# Designing a minibinder against a Flavobacteriales acyl-CoA thioesterase

The target was an acyl-CoA thioesterase from a Flavobacteriales bacterium.

Target sequence: MIDRSNDSMEKTGRHTLVVPIRFADIDGLNHVNNAVYLTYIESARIKYFNEVIGESIDWNKKGIILASASINFKVPVELADEEVIVSTWCSNIGTKSFELSYSIVNSKTKAIAAEASTTMVCFNYSEKRTIEMPELWKEKIKSYEQS

Starting binder sequence: SKIDELFEKVKELLEEYPDLEVQKVKLTNKEGGSAMLSLEFILNEDIEIIMKLMSEVKELFEEFGFEVEDQKLTIVNLGPDGNMYEIEWKFEEN

Predicted complex (target, then binder):
């Protein structure tokens, strides 16, 4: 008898960031304020860029615009939970854009607190125009996600 | 109906937020007591207003005997014109 529930493993992102919960993060209902989750995602995105791409970027010529963000709020997190873990992975690469996906997990209870995605558009700020995603960025992201 | 009255109350609530350029308000109900509210608007202001709106919508639905099952926020950058926001709630009748 084959148990189908054990035949596959859910793919998770390799990149993680541990974020301590601060008292200032908490609203009057003893939960992390929903807007604060967006700041956890921002921190994870910055760390992902620094660790995966890792090059000195001339932001005026090879920058990004955060074109969209989407977040689904699931299980509230409280101060006593102490920290969350943000897993980040690149879920899509387009010609001039790419998508990062995020899972925010309560490290104590293991419950999913939120799931999110962001779409970045590659942009030349000096010329004020979109650009194709630098080939080196694609190579580094693909290598990282495949390893 | 209960759903029609709720939808009118949602529209009244949105009138209290004059800075929102409302693009879409849609309430869809499904058999079995579930409902979905979709709201789209343009706003060039702080996200704190959005969080207050989300809380007030939740409270309104709870007054009508619904419980929030899921909520999702999408933000699209429109540049100097601000952001487009889409909020989707999934509710279940108590």

All structures and binding outcomes described here came from computational prediction, and none was measured experimentally.

## The paired strands

The first mutant was Q71I+N77V, in the binder's strand 3. Q71 had paired its backbone with target F73 and packed against it, while N77 had done the same with target A67 and hydrogen-bonded to the backbone of target L66. The mutant scored far below the starting design, which remained the reference. The complex could not be modelled reliably. Losing N77's polar side chain or adding a branched one at 71 could each have been responsible.

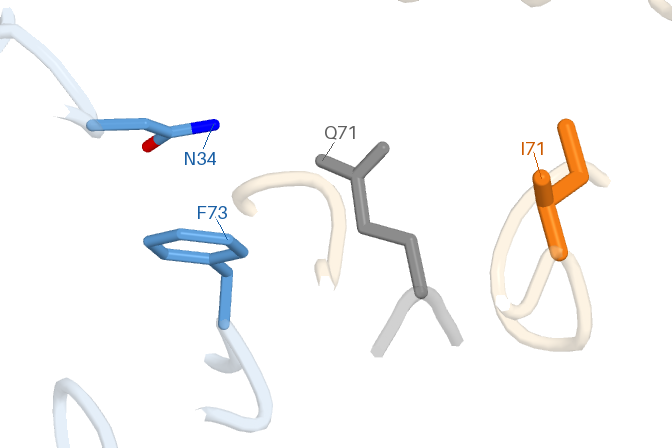
Q71I near target N34 and F73, with the mutant laid onto the reference pose, the old side chain gray, the new one orange and target residues blue. Dashes in these pictures mark polar contacts in a single prediction; a bond that most other predictions lack is treated as absent in the text.

Q71S shortened the same glutamine that had lain against target F73. Predicted affinity was much higher, and this mutant became the reference. Serine kept only the backbone pairing, and some other contacts, including binder D70's hydrogen bond to target N72, disappeared. In helix 2, however, I47 and I50 now reached target A35, and M51 gained a backbone hydrogen bond to target N33. The smaller side chain probably let the helix settle more favorably.

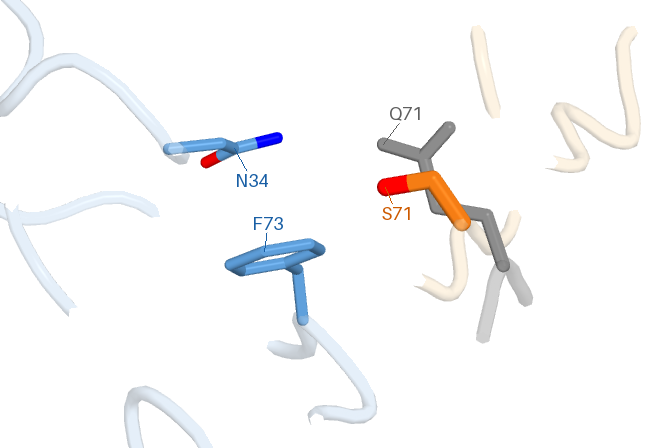
Q71S beside target N34 and F73.

In K72A+I75D, the binder's lysine had rested on target N72, and its isoleucine had packed on target L38 while pairing with target A69. The calculation strongly disfavored the pair. No dependable binding mode emerged. Burying a carboxylate beside a leucine was the likelier problem, although K72A was not tested alone.

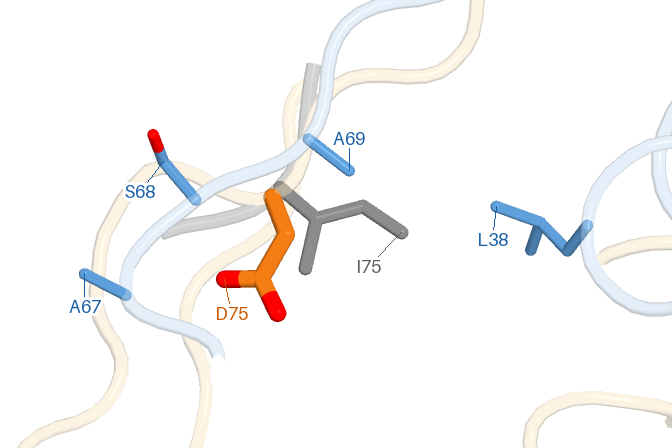
I75D near target L38, A67, S68 and A69, with the mutant laid onto the reference pose.

S71F put an aromatic ring where the binder's serine had offered only backbone pairing with target F73. It was predicted to bind much more weakly. The ring did pack on target N34 and F73, but binder I47 and I50 lost target A35, and M51 no longer packed on target N33. Bulk here apparently bought local contact at the expense of the helix's fit.

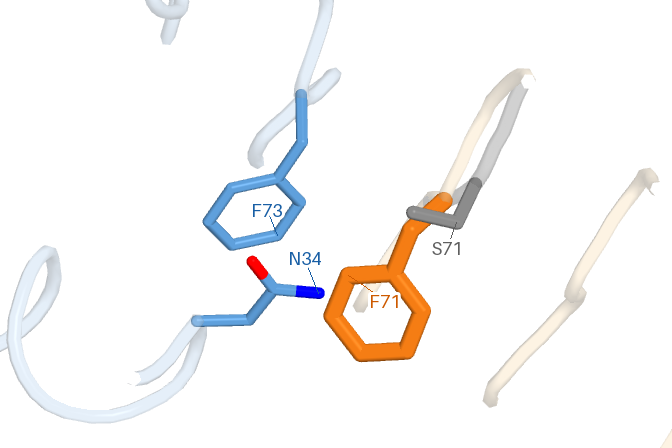
S71F beside target N34 and F73.

## The face of helix 2

M51F+K58H altered two helix positions. Binder M51 had touched target N33, A35 and V36, while K58 had formed a salt bridge with target D27, packed on target L29 and H31, and hydrogen-bonded to the latter. This mutant scored below the reference. H58 found no lasting partner, and F51 lay against target N34, A35 and L38, without the backbone hydrogen bond to N33. Binder I47 and I50 also came away from the target, suggesting a displaced helix.

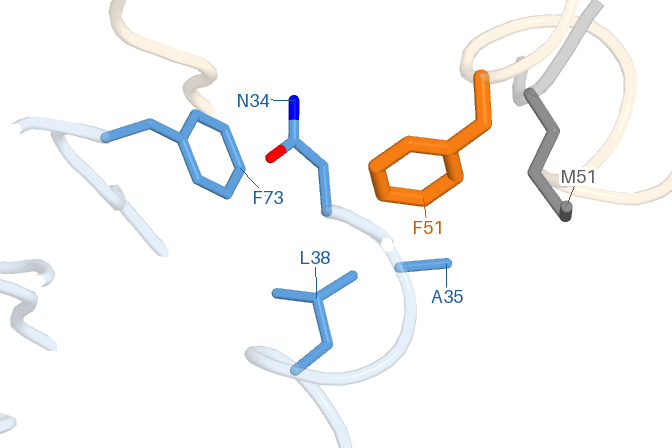
M51F near target N34, A35, L38 and F73, with the old binder laid onto the new pose.

M51F was then tested alone, again replacing the methionine that lay over target N33, A35 and V36. Predicted affinity was far lower. The same rearrangement appeared, and new contacts between binder T74 and target S70 did not compensate. The ring was thus enough to do the damage, probably by wedging the helix away. Since the double mutant had fared less badly, these results did not establish that K58's salt bridge was needed.

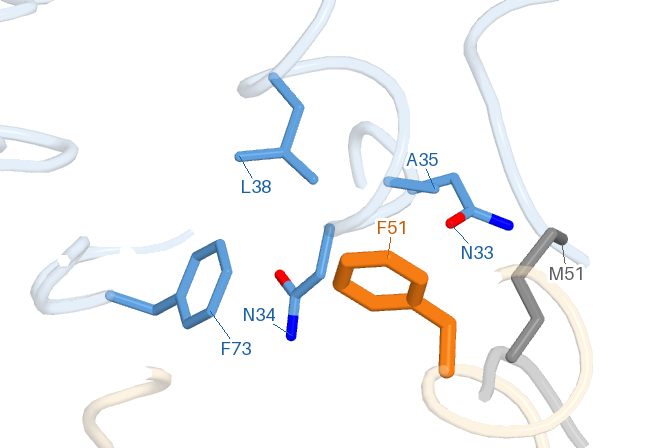
M51F near target N33, N34, A35, L38 and F73, with the old binder laid onto the new pose.

## Strand and helix around target A35 and L38

L73I+N77Q changed the binder's leucine that packed on target L38 and F73 and paired with target I71, along with the asparagine bonded to target L66. The combination was predicted to be very harmful. Both residues kept their strand pairing, but I73 lost target L38, Q77 lost the bond to L66, and binder M54 left target A35. Both sites may have been sensitive to side-chain geometry, though their effects could not be separated.

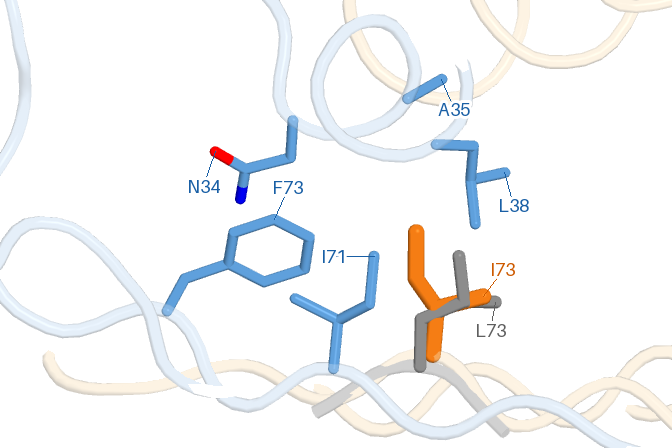
L73I among target N34, A35, L38, I71 and F73.

Next came S55H+I75L. Binder S55 had only grazed target D27, G28 and N33, whereas I75 had sat on target L38 and paired with target A69. The mutant scored far below the reference. Its placement on the target was too uncertain to interpret. Histidine might have crowded the target loop, or leucine might have suited the strand less well than the β-branched isoleucine.

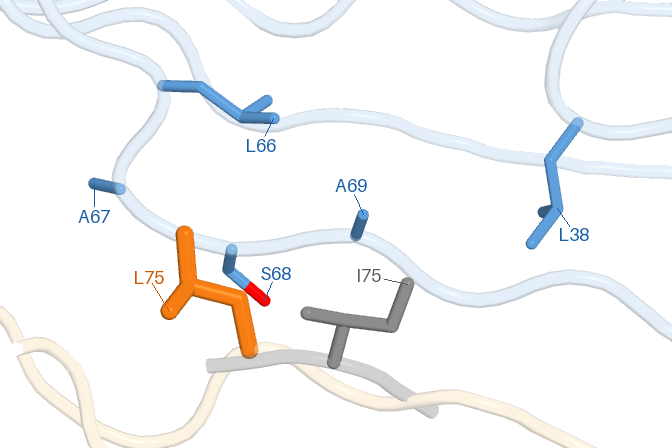
I75L near target L38, L66, A67, S68 and A69.

L73F+V76A enlarged the binder residue lying on target L38 and F73, and trimmed a valine that only brushed target A67 and S68. The calculation disfavored it. The phenylalanine kept leucine's partners and A76 remained marginal, yet binder I47 lost target L38, and M51 and M54 lost target A35. The ring may have pushed the helix off, although alanine's weaker preference for strands could also have contributed.

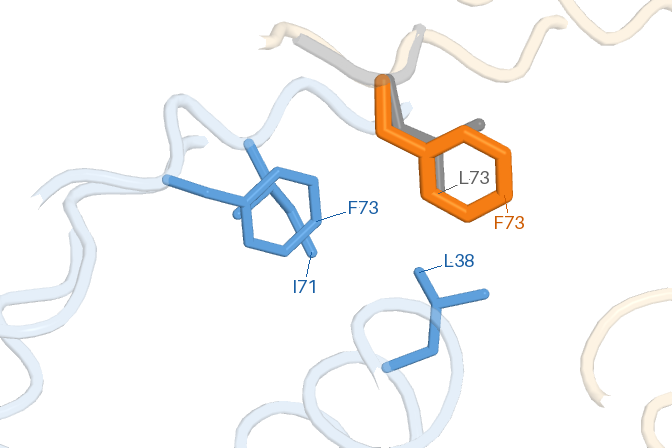
L73F beside target L38, I71 and F73.

L73R introduced a charge in place of that leucine, between target L38 and F73. Much weaker binding was predicted. The model gave no trustworthy arrangement of the two chains, plausibly because a long, charged side chain could not be accommodated on this hydrophobic patch.

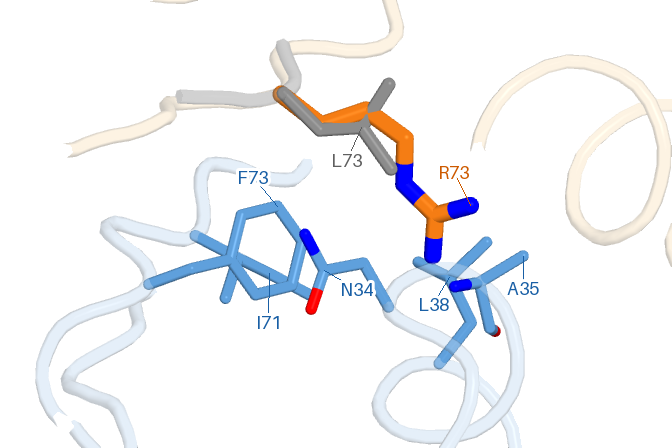
L73R among target N34, A35, L38, I71 and F73, with the mutant laid onto the reference pose.

I50L+M51A changed neighboring residues in the binder's helix. I50 had touched target A35, and M51 had covered target N33, A35 and V36. The mutant was predicted to bind more tightly and became the new reference. L50 still met A35, while A51 kept only the backbone hydrogen bond to N33, and binder I47 lost target L38. The contacts alone did not explain the gain. Relief of crowding at 51 would fit the M51F result, and both new residues favor helices, but neither mutation could be credited individually.

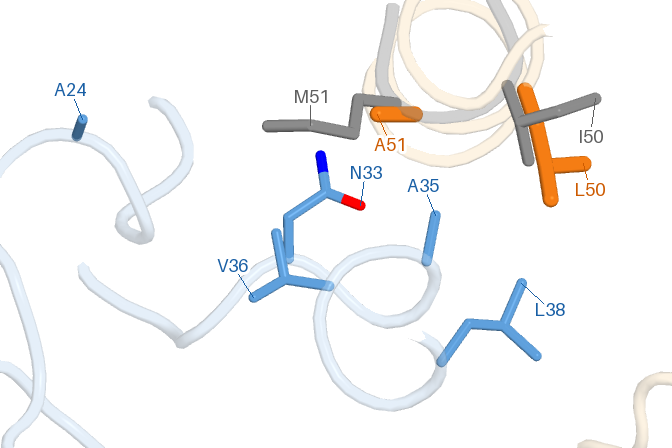
I50L+M51A near target A24, N33, A35, V36 and L38.

I47V+L73G shortened the binder's isoleucine on target A35 and removed the side chain that packed on target L38 and F73. Predicted affinity was much lower. V47 shifted to target T39, and G73 retained only its backbone pairing with target I71. Binder K58 stopped packing on target H31, and contacts gained along the strand did not make up the loss. Glycine probably left a hydrophobic gap and loosened the strand, though I47V may have shared the blame.

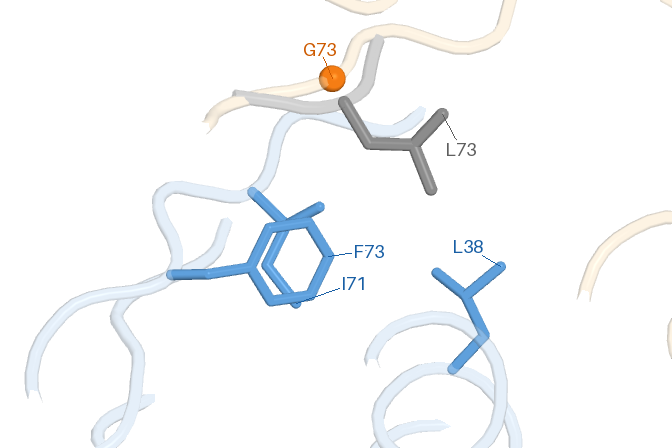
L73G beside target L38, I71 and F73.

## Helix 2 toward the target loop, and nearby positions

M54I replaced a binder methionine that spanned target N34, A35 and F73. It was predicted to be harmless, with no clear gain, so the reference stayed. Isoleucine kept N34 and A35 but fell short of F73, while binder S71 gained a hydrogen bond to N34. The reach to F73 therefore seemed dispensable.

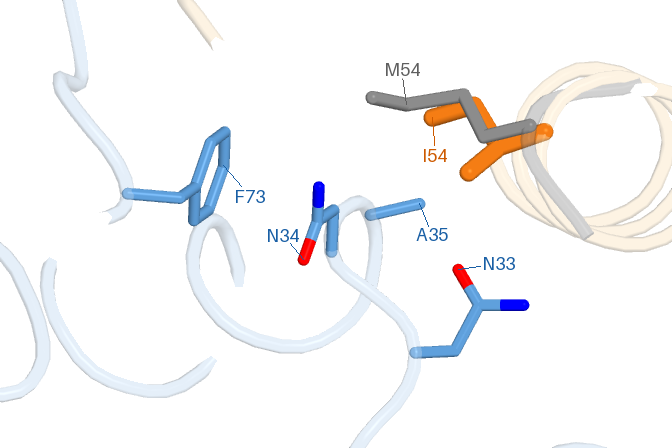
M54I near target N33, N34, A35 and F73.

In E62K+I75V, the binder's glutamate had leaned on target L29, and its isoleucine had packed on target L38 and paired with target A69. The mutant scored about level with the reference and was not carried forward. Both replacements preserved those contacts, and binder I47 regained L38. Position 62 probably used the aliphatic part of its side chain more than its charge, while valine retained the β-branched, hydrophobic character of 75.

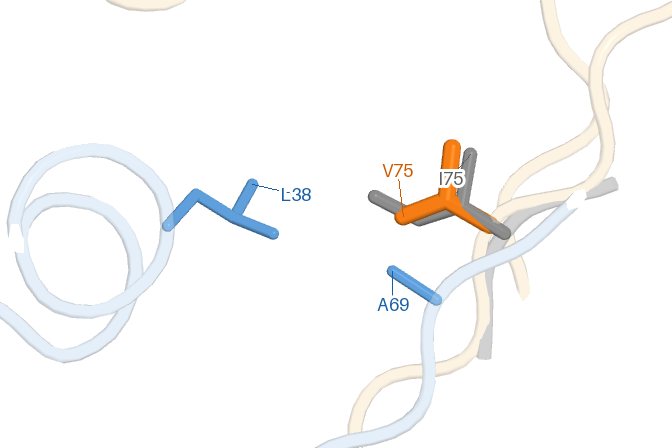
I75V beside target L38 and A69.

L20M+S55H combined a binder loop residue that had no persistent target contact with the serine that skimmed target D27 and N33. Predicted affinity was essentially unchanged, and the reference was kept. M20 stayed out of the interface, while H55 packed on target D27 and G28 without evident benefit. This tolerance pointed to I75L as the likelier problem in S55H+I75L, although the reference had changed in between.

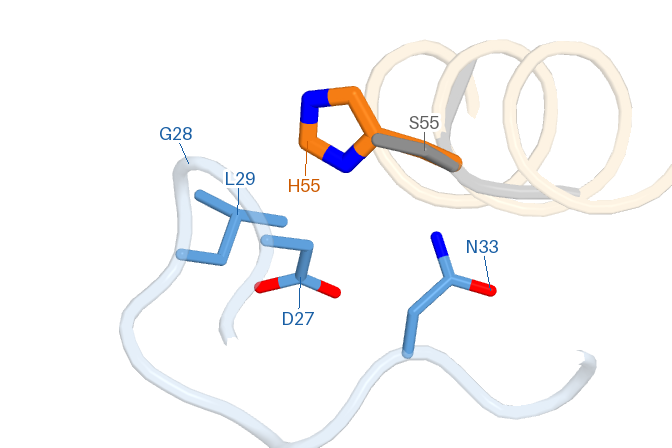
S55H near target D27, G28, L29 and N33.

## What the target wants from a binder

The best design carried I50L+M51A+Q71S. It scored far above the start, and its interface was modelled with confidence.

Final binder sequence: SKIDELFEKVKELLEEYPDLEVQKVKLTNKEGGSAMLSLEFILNEDIEILAKLMSEVKELFEEFGFEVEDSKLTIVNLGPDGNMYEIEWKFEEN

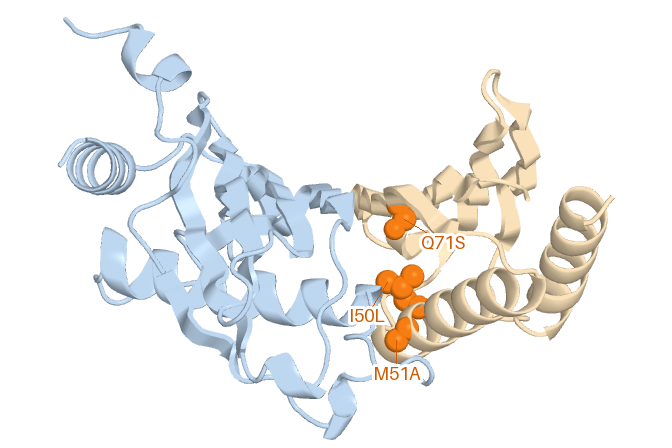
The final complex, with the target pale blue, the binder pale orange and side chains that differ from the start as orange spheres.

The predictions favored a binder strand whose positions 71, 73, 75 and 77 paired with target F73, I71, A69 and A67, respectively. Position 71 did best with a small serine. Position 73 did best with leucine against target L38 and F73, and position 75 accepted isoleucine or valine. Asparagine at 77 added a bond to the backbone of target L66, though its value was never isolated.

On the helix, the calculations favored aliphatic residues at 47, 50 and 54 around target A35, with alanine at 51 alongside L50. Binder K58 met target D27, L29 and H31 but was not shown to be essential, and positions 55 and 62 appeared permissive.

The clearest things to avoid were phenylalanine at binder 51 or 71 and arginine at 73, each strongly disfavored on its own. Isoleucine, phenylalanine or glycine at 73, and aspartate or leucine at 75, were disfavored only as parts of double mutants. Overall, the predictions favored side chains compact enough for strand and helix to sit against the target together.